The target is a winged helix DNA-binding protein from Hymenobacteraceae.

Target sequence: MNEASHLGLLIARTGLVLGKAVEKEFETANLDLTYQHFIFLNVLSKGNKLIQQDLADIVKIDKSAVLRVIAALEEKKLVERTGDTCDRRKKTLHLTALGKTLLKQALQIEHRINTKLQDGLAKEEVDTFVKVALHFRNKV

Starting antibody Fv, with each chain numbered sequentially: VH: QVQLQESGPGLVKPSQTLSLTCSFSGFSLSTRRMAFGWIRQPSGKGLEWLAYISSGGATNYNPSLKSRLTISKDTSKNQVSLKITSVTAADTAVYFCARSPMLIIDYWGQGTLVTVSS VL: DIQMTQSTSSLSASVGDRVTITCRASQRLGLLLAWYQQKPGKAVKLLIYYQIELQSGVPSRFSGSGSGTDYTLTISSLQQEDFATYFCQQMKSSPWTFGQGTKLEIK

Backbone model:
């Protein structure tokens, strides 16, 4: 009955449930994006000259998973590779114009959901949650 | 190879429920992430989007008609259906089914005329 | 709701003419606009999606462009088979609204 004994499981399940809620709202808006697609697009929008290894480091997933997500986003024409190297792993990744447009739509949905999640919470509760989450990320 | 075929009653009396079915061929409703739905065109007027249902079952309705609309899908029959309750003469139109990957409508049916006549 | 306006309801032109059909949105759409062709007795056909992308199987004489809230469909050299009604549709927010249509008649 003590959730504090299993914080990792609590956070993992909460993250999965919230990700699925966001994905359902993407489906309602007719956006064929997973939550992971959204994370990658968001990271690329904020980064400069990122290669696929940078995405693996930032998102903390293995290279084969990164490759599959990038391939899916390239197939959707949301992401493209540039550079004069023959090695695709060293080409930089960036959003296409369509990728930027659809990310903006997805961010509006995520913002709306985020506002609803905070409804009924005190600002101090939200601030504490952020502090705790960042503390956990720094310990691992 | 992708084809969409509407089926409807042709004639419906006012206050009754209009039921429409769209049969899909050349792909499966269960294997792709996209939306399916309905658009109508009253005689001499513009097109009006009515509703979508995603392959995952998420629904979206035109707010002006939402209280009267129900969209559903039957993946085993490869069909999408629409019901419109309490019809009036304003619901007389050609009804099109549609397939919509990522916001575009890449395939339309040929349409079926439904007349609401008292 | 986003209003889509096609102020020209009917347009006459000759085979070989360059034709421009316009659509105005009540707010900026960016790339989130499509163009459709409707002929009597036939299924509606997607021509242009995401403002500028040509659908597979559509002749290269069709093109799309936009600036601000104004969007255009251009037919560079009109052909006999291009006699039809043309609709724009915004793809930004539900309800995904359409323009009223522009009927293209060949002189």
């Amino acid at each position: 009955m003590n959730e504090a004994s299993h914080l990792g499981l609590l956070i993992a399940r909460t993250g999965l449930v919230l990700g699925k809620a966001v994905e359902k709202e993407f489906e309602t808006a007719n956006l064929d994006l997973t939550y992971q697609h959204f994370i990658f697009l968001n990271v690329l929008s904020k980064g400069n000259k990122l290669i696929q290894q940078d995405l693996a480091d930032i998102v903390k997933i293995d290279k084969s998973a990164v490759l599959r997500v990038i391939a899916a986003l390239e197939e959707k024409k949301l992401v493209e590779r540039t550079g004069d190297t023959c090695d695709r792993r060293k080409k930089t990744l960036h959003l296409t114009a369509l990728g930027k447009t659809l990310l903006k739509q997805a961010l509006q949905i995520e913002h709306r959901i985020n506002t609803k999640l905070q409804d009924g919470l005190a600002k101090e509760e939200v601030d504490t949650f952020v502090k705790v989450a960042l503390h956990f990320r720094n310990k691992v | 190879q992708v084809q969409l075929q509407e089926s409807g009653p042709g004639l419906v009396k006012p206050s009754q429920t209009l039921s429409l079915t769209c049969s899909f061929s050349g792909f499966s409703l269960s294997t792709r992430r996209m939306a399916f739905g309905w658009i109508r065109q009253p005689s001499g007027k513009g097109l009006e989007w009515l509703a979508y249902i995603s392959s995952g079952g998420a629904t979206n309705y035109n707010p002006s008609l939402k209280s009267r609309l129900t969209i559903s899908k039957d993946t085993s029959k490869n069909q999408v259906s629409l019901k419109i309750t309490s019809v009036t003469a304003a619901d007389t139109a050609v009804y099109f089914c549609a397939r919509s990957p990522m916001l575009i409508i890449d395939y339309w049916g040929q349409g079926t005329l439904v007349t609401v006549s008292s | 709701d986003i209003q889509m306006t096609q102020s020209t309801s009917s347009l006459s032109a000759s085979v070989g003419d360059r034709v421009t059909i316009t659509c105005r949105a009540s707010q900026r759409l960016g790339l989130l606009l499509a163009w459709y062709q409707q002929k009597p007795g036939k299924a509606v056909k997607l021509l242009i999606y995401y403002q500028i992308e040509l659908q597979s199987g559509v002749p290269s004489r069709f093109s799309g462009s936009g600036s601000g809230t104004d969007y255009t469909l251009t037919i560079s050299s009109l052909q006999q088979e291009d006699f039809a009604t043309y609709f724009c549709q915004q793809m930004k927010s539900s309800p995904w609204t359409f323009g009223q249509g522009t009927k293209l008649e060949i002189k």

All structures here are computational predictions, and each effect is judged from the modelled interface, not measured.

## Design 1: heavy 33 and light 50

Glutamine in place of heavy Arg33, with tryptophan in place of light Tyr50, is predicted to diminish binding sharply. In the starting design, which is the first incumbent, the arginine forms a salt bridge with target Glu27 and lies against target Asp32, while the tyrosine rests on target Leu98. With the charge removed and the ring enlarged, the model cannot place the antibody reliably. Either edit could be responsible, and neither is kept.

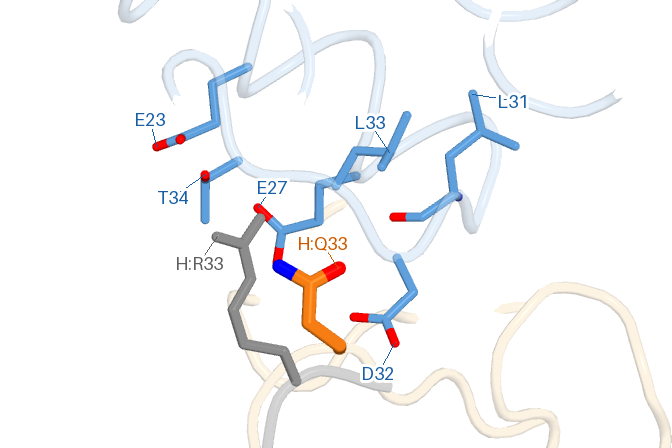
Glutamine in place of heavy Arg33 near target Glu27 and Asp32, with the old side chain gray, the new one orange and target residues blue. Each close-up shows one of several predicted models, with close polar atoms joined by dashes; the description keeps to bonds found in a majority of the models.

## Design 2: heavy 102 and 103

With tyrosine in place of heavy Met102 and valine in place of heavy Leu103, the antibody is far less likely to bind, by the model. Both sit in CDR-H3. The methionine fits against target Leu31, Asp32 and Leu102, while the leucine meets target Asn30 and Leu31 and makes a backbone-to-backbone hydrogen bond with Asn30. No dependable complex emerges, perhaps because a rigid ring and a shorter branched side chain cannot reproduce that fit.

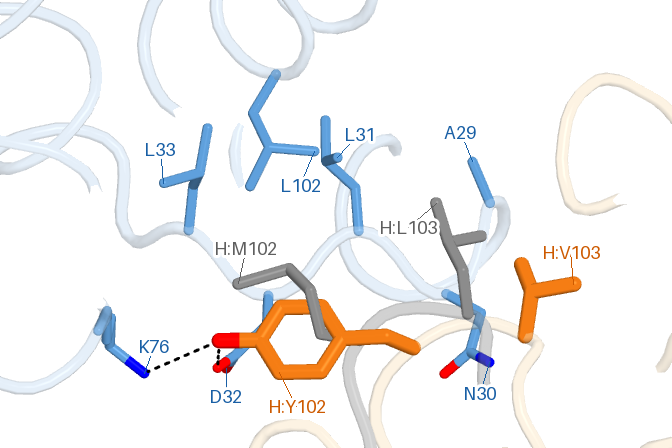
Tyrosine in place of heavy Met102 and valine in place of heavy Leu103, beside target Asn30, Leu31, Asp32 and Leu102.

## Design 3: light 32 and 92

Serine in place of light Leu32 and asparagine in place of light Lys92 are together predicted to diminish binding greatly. The CDR-L1 leucine covers target Thr101 and Gln105, and the CDR-L3 lysine hydrogen-bonds to Gln105 through its backbone. Asparagine could in principle keep a backbone bond, so the lost leucine surface is a plausible cause. The edits are not separated, however, and the new pose is too uncertain to check.

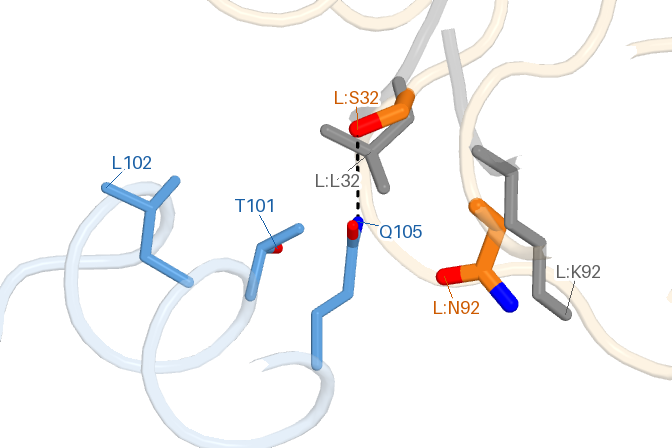
Serine in place of light Leu32 and asparagine in place of light Lys92, near target Thr101 and Gln105.

## Design 4: heavy 102 and light 50

This design has isoleucine in place of heavy Met102 and threonine in place of light Tyr50, and by the model it is much less likely to bind. The original residues both touch target leucines: Leu31 and Leu102 for the methionine, Leu98 for the tyrosine. Both replacements branch close to the backbone and may lack the reach, though there is no trustworthy structure to confirm it.

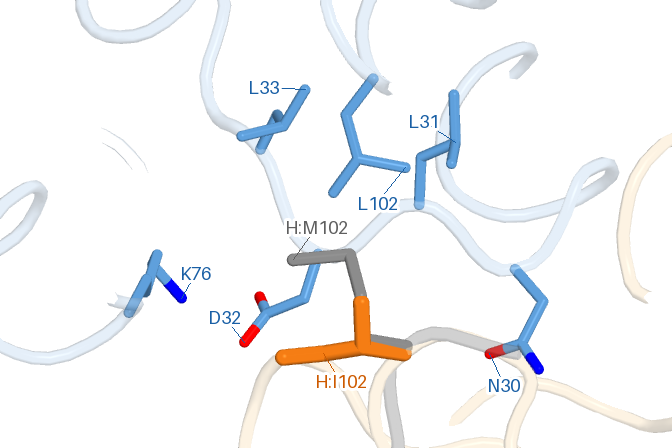
Isoleucine in place of heavy Met102, laid onto the incumbent's pose near target Leu31, Asp32 and Leu102.

## Design 5: heavy 52 and light 50

Phenylalanine in place of heavy Tyr52, paired with tryptophan in place of light Tyr50, is predicted to diminish binding severely. The heavy tyrosine, in CDR-H2, only grazes target Asn30, whereas the light one, in CDR-L2, leans on target Leu98. Both positions stay aromatic, yet the model finds no convincing arrangement. Staying within a chemical class does not guarantee a fit.

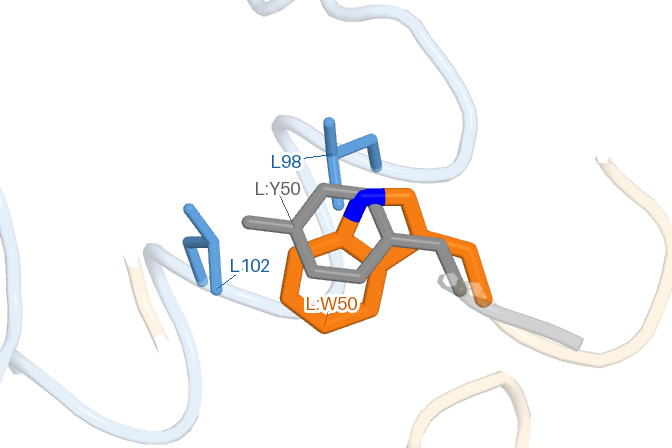
Tryptophan in place of light Tyr50, beside target Leu98 and Leu102.

## Design 6: heavy 102 and light 96

Putting glycine in place of heavy Met102 and phenylalanine in place of light Trp96 makes the antibody far less likely to bind, by the model. Glycine deletes the side chain that meets target Leu31, Asp32 and Leu102, and phenylalanine shrinks the CDR-L3 ring lying against target Ala29 and Asn30. The combined loss of surface may be why no clear pose remains.

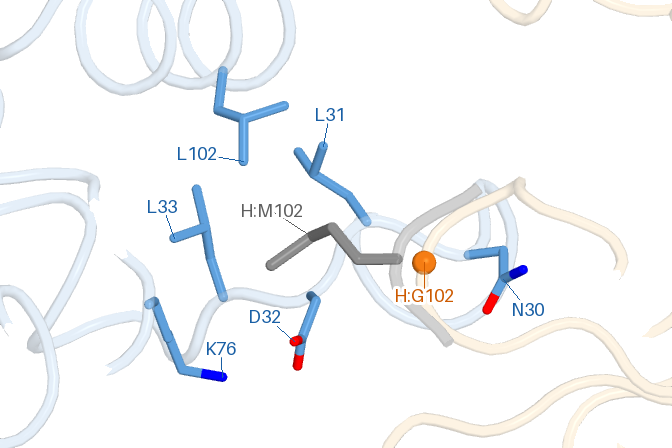
Glycine in place of heavy Met102, near target Leu31, Asp32 and Leu102.

## Design 7: heavy 33 and 103

Lysine in place of heavy Arg33, along with glutamine in place of heavy Leu103, is predicted to diminish binding steeply. Lysine retains the positive charge that pairs with target Glu27, though in a different shape. Glutamine brings a polar amide to where leucine touches target Asn30 and Leu31. The new contacts cannot be read with confidence, and the loss belongs to the pair.

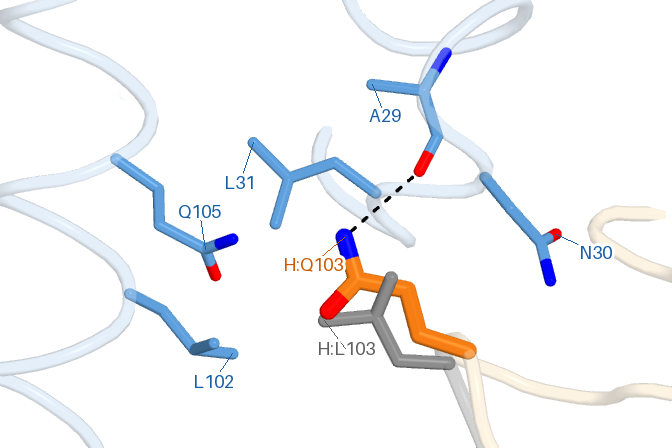
Glutamine in place of heavy Leu103, near target Ala29, Asn30 and Leu31.

## Design 8: heavy 33

With glutamine in place of heavy Arg33 as its only edit, the design is much less likely to bind, by the model. A neutral amide cannot reproduce the salt bridge to target Glu27, and the antibody has no well-defined position. This edit alone could therefore account for Design 1. It does not tell us whether the trouble lies in losing arginine or in accommodating glutamine.

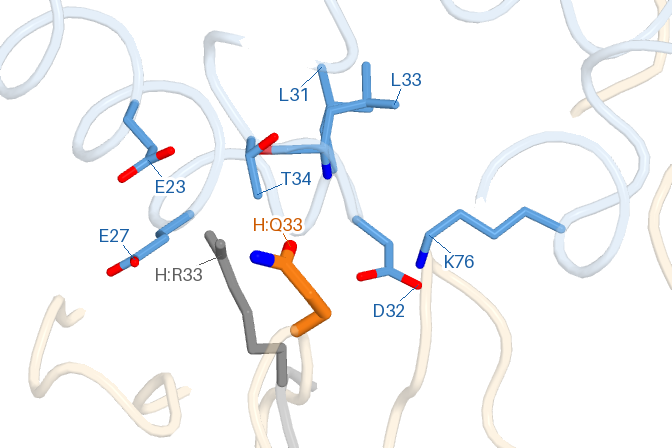
Glutamine in place of heavy Arg33, near target Glu23, Glu27 and Asp32.

## Design 9: heavy 33 and 104

Glycine in place of heavy Arg33, together with valine in place of heavy Ile104, is predicted to boost binding. The salt bridge to target Glu27 disappears, and the glycine only brushes target Asn30 and Asp32. The valine lightly touches Asn30, where isoleucine had no steady contact. Nearby, the backbone of heavy Leu103 trades its bond to the Asn30 backbone for another hydrogen bond to the same residue.

The salt bridge is evidently dispensable in this setting. Glycine may give the loops room that glutamine does not, but these faint contacts do not explain the gain, and neither edit can take sole credit. Both carry forward in the new incumbent.

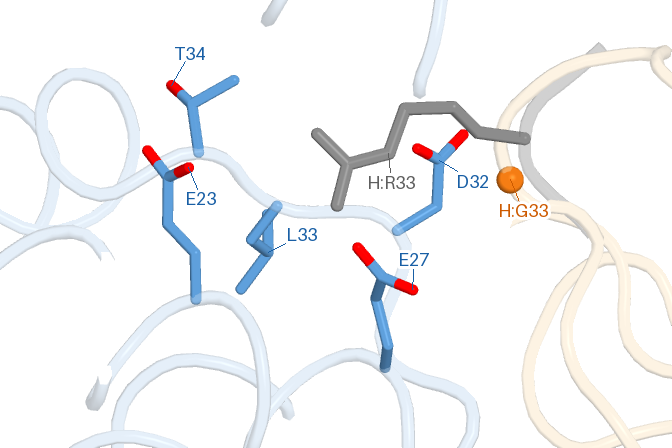
Glycine in place of heavy Arg33, near target Glu27 and Asp32.

## Design 10: heavy 36

Valine in place of heavy Phe36 leaves predicted binding about the same. Neither side chain at this CDR-H1 position makes steady contact with the target. Elsewhere, heavy Tyr52 gains hydrogen bonds to the backbone of target Glu27, Thr28 and Asn30, while heavy Leu103 stops nestling against Asn30. Extra hydrogen bonds need not make a better interface, and the incumbent stays.

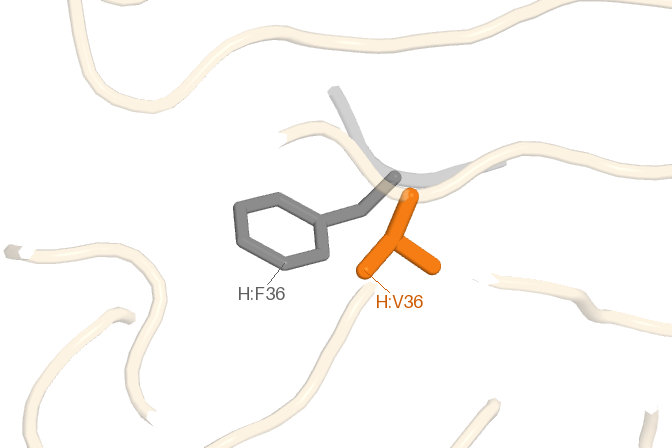
Valine in place of heavy Phe36, with no target residue close enough to be drawn.

## Design 11: heavy 102

Histidine in place of heavy Met102 makes the design far less likely to bind, by the model. Methionine lies against target Leu31, Asp32 and Leu102, whereas histidine yields no reliable complex. This single edit suggests that the site prefers a flexible, nonpolar chain to a polar ring, which also fits the paired designs carrying tyrosine, isoleucine or glycine here.

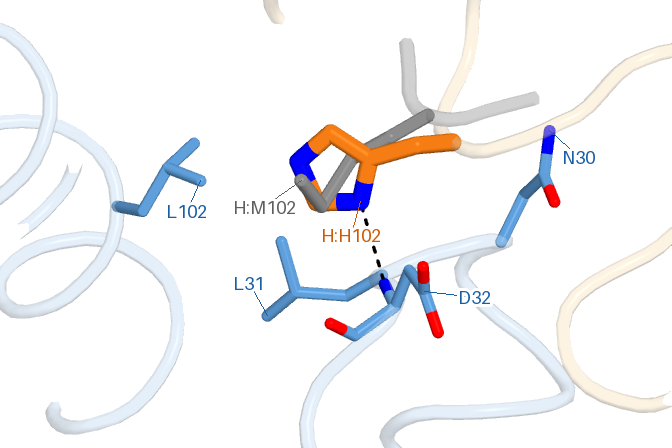
Histidine in place of heavy Met102, beside target Leu31, Asp32 and Leu102.

## Design 12: heavy 103

On its own, glutamine in place of heavy Leu103 is predicted to diminish binding greatly. Leucine hydrogen-bonds to target Asn30 through its backbone and sits snugly against Asn30 and target Leu31. With glutamine, the model cannot settle on a pose. A likely reason is the cost of stripping water from an amide to set it against a nonpolar neighbour.

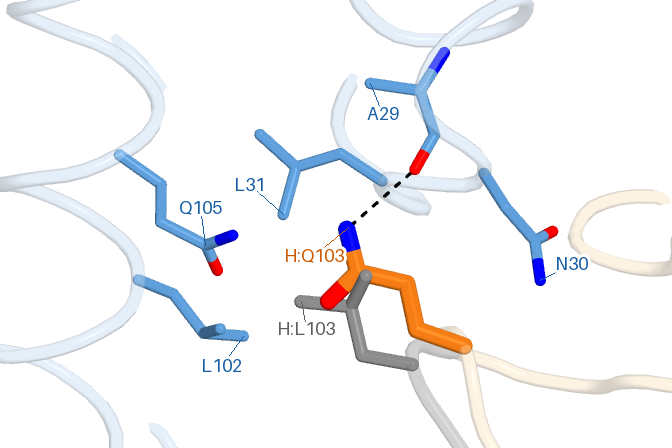
Glutamine in place of heavy Leu103, beside target Asn30, Leu31 and Leu102.

## Design 13: heavy 54

With histidine in place of heavy Ser54, the antibody is about as likely to bind as the incumbent, by the model. The CDR-H2 serine hydrogen-bonds to target Glu27, and histidine rests against that residue instead. The backbones of heavy Ser100 and Leu103 also lose hydrogen bonds to target Asn30. The ring's added surface may offset these losses, but the edit is not kept.

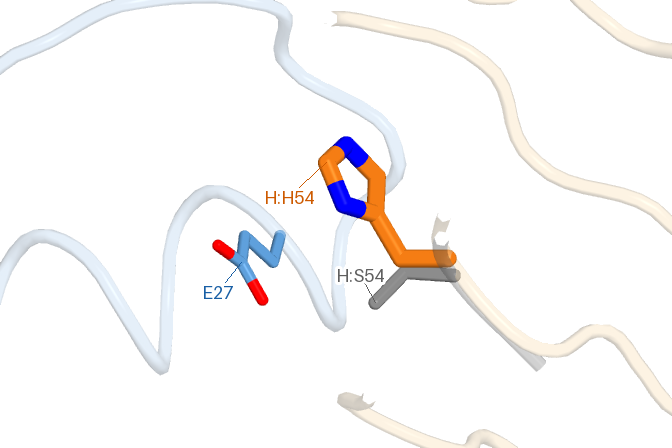
Histidine in place of heavy Ser54, next to target Glu27.

## Design 14: heavy 101 and 103

Arginine in place of heavy Pro101, combined with asparagine in place of heavy Leu103, is predicted to diminish binding sharply. Like proline, the arginine merely skims target Asn30 and Asp32. The asparagine keeps leucine's contacts with Asn30 and adds a hydrogen bond to the backbone of target Ala29, but gives up target Leu31.

Around them, heavy Met102 gains a backbone bond to Asn30, heavy Ser100 loses one, and light Trp96 no longer lies against Ala29 and Asn30. The new polar bonds seem a poor exchange for the lost packing, although the arginine may share the blame.

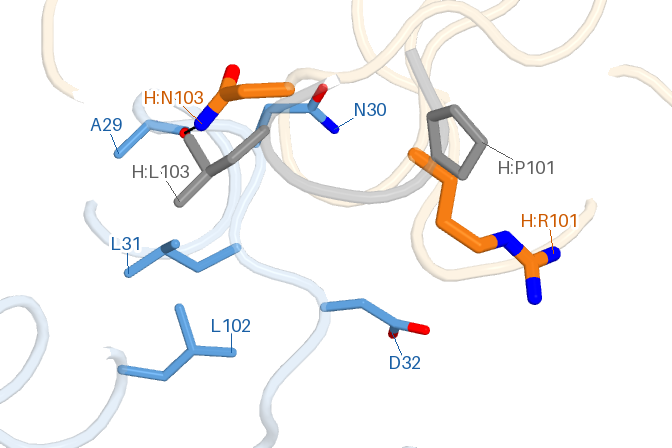
Arginine in place of heavy Pro101 and asparagine in place of heavy Leu103, near target Ala29, Asn30, Leu31 and Asp32.

## Design 15: heavy 54 and 103

A design with threonine in place of heavy Ser54 and glutamate in place of heavy Leu103 is much less likely to bind, by the model. Threonine retains a hydroxyl like the one that bonds to target Glu27, while glutamate puts a charge where leucine meets target Leu31. No credible pose results. Given Design 12, glutamate is the likelier cause, though it is not tested alone.

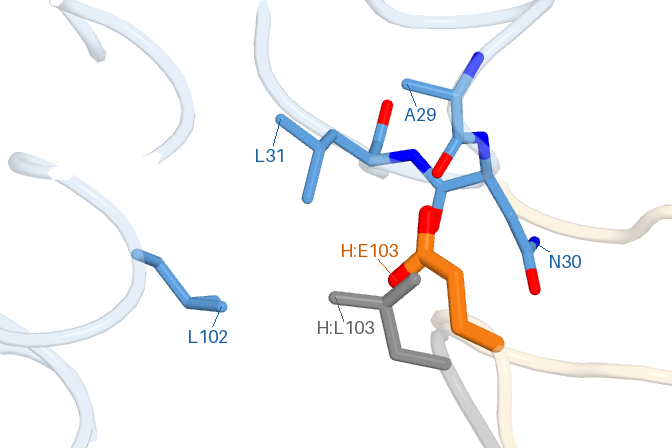
Glutamate in place of heavy Leu103, laid onto the incumbent's pose near target Asn30 and Leu31.

## Design 16: heavy 101

Tyrosine in place of heavy Pro101 is predicted to boost binding. Where proline hardly reaches target Asn30 and Asp32, tyrosine lies against Asp32 and hydrogen-bonds to both it and target Lys76. Its long ring carries a hydroxyl that can donate and accept hydrogen bonds, which plausibly suits this acid and base.

Heavy Arg32 also gains a salt bridge with target Asp32, the heavy Gly33 backbone bonds to target Asn30, and heavy Ser54 settles against target Glu27. Some packing is lost: heavy Met102 with target Leu102, heavy Leu103 with target Asn30, and light Trp96 with target Ala29. This design becomes the incumbent.

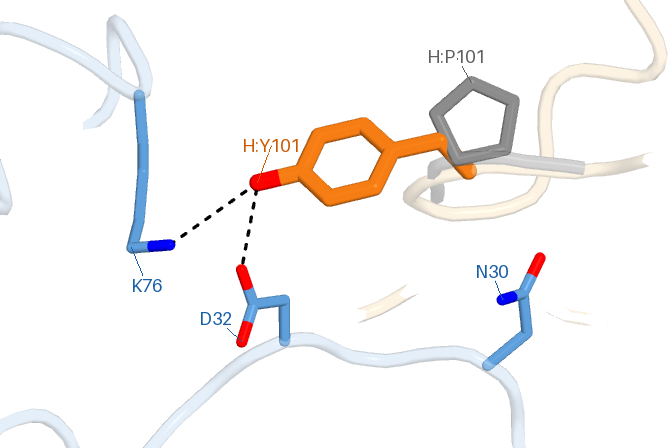
Tyrosine in place of heavy Pro101, beside target Asn30, Asp32 and Lys76.

## Design 17: light 50

Leucine in place of light Tyr50 leaves the antibody far less likely to bind, by the model. Tyrosine rests on target Leu98, and with leucine the complex is no longer predicted with confidence. Nonpolar character alone appears insufficient. Tyrosine's particular shape or its hydroxyl may matter, consistent with the paired tryptophan and threonine designs. The incumbent stands.

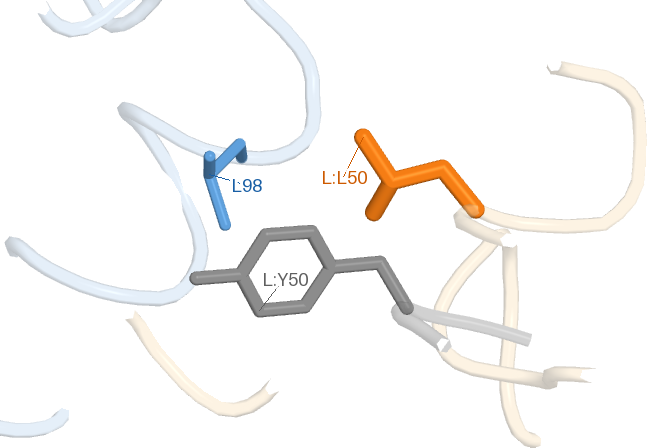
Leucine in place of light Tyr50, next to target Leu98.

## What the predictions favor

The best overall is Design 16, whose heavy chain carries glycine in place of Arg33, tyrosine in place of Pro101 and valine in place of Ile104. By the model, it is far more likely to bind than the start, although its interface is predicted with only moderate confidence.

Final sequence: VH: QVQLQESGPGLVKPSQTLSLTCSFSGFSLSTRGMAFGWIRQPSGKGLEWLAYISSGGATNYNPSLKSRLTISKDTSKNQVSLKITSVTAADTAVYFCARSYMLVIDYWGQGTLVTVSS VL: DIQMTQSTSSLSASVGDRVTITCRASQRLGLLLAWYQQKPGKAVKLLIYYQIELQSGVPSRFSGSGSGTDYTLTISSLQQEDFATYFCQQMKSSPWTFGQGTKLEIK

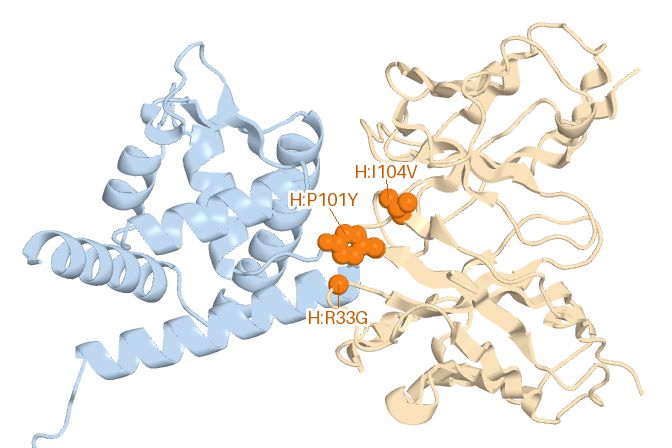
The whole final complex, with the target pale blue, the binder pale orange and the side chains that differ from the start as orange spheres.

The predictions favor a binder whose CDR-H3 grips the target loop from Asn30 to Asp32. Target Asn30 takes hydrogen bonds from the backbones of heavy Gly33, Ser100, Met102 and Leu103, so loop shape probably matters alongside side-chain chemistry. Target Leu31 is best served by nonpolar methionine at heavy 102 and leucine at heavy 103. Target Asp32 and Lys76 suit tyrosine at heavy 101, with heavy Arg32 supplying a countercharge to the aspartate. Glycine at heavy 33 and valine at heavy 104 are favored as a pair.

On the flanking helices, CDR-H2 meets target Glu27 and Thr28, and heavy 54 accepts serine or histidine. Light Tyr50 is worth keeping against target Leu98. So, on weaker evidence, are light Leu31 and Leu32, which between them cover target Ala97, Leu98, Thr101 and Gln105.

The predictions disfavor polar or charged side chains at heavy 103, histidine at heavy 102, glutamine at heavy 33 and leucine at light 50. They favor preserving the side chains that meet the target's leucines and adding polar contacts from a neighbouring position that otherwise makes little contact.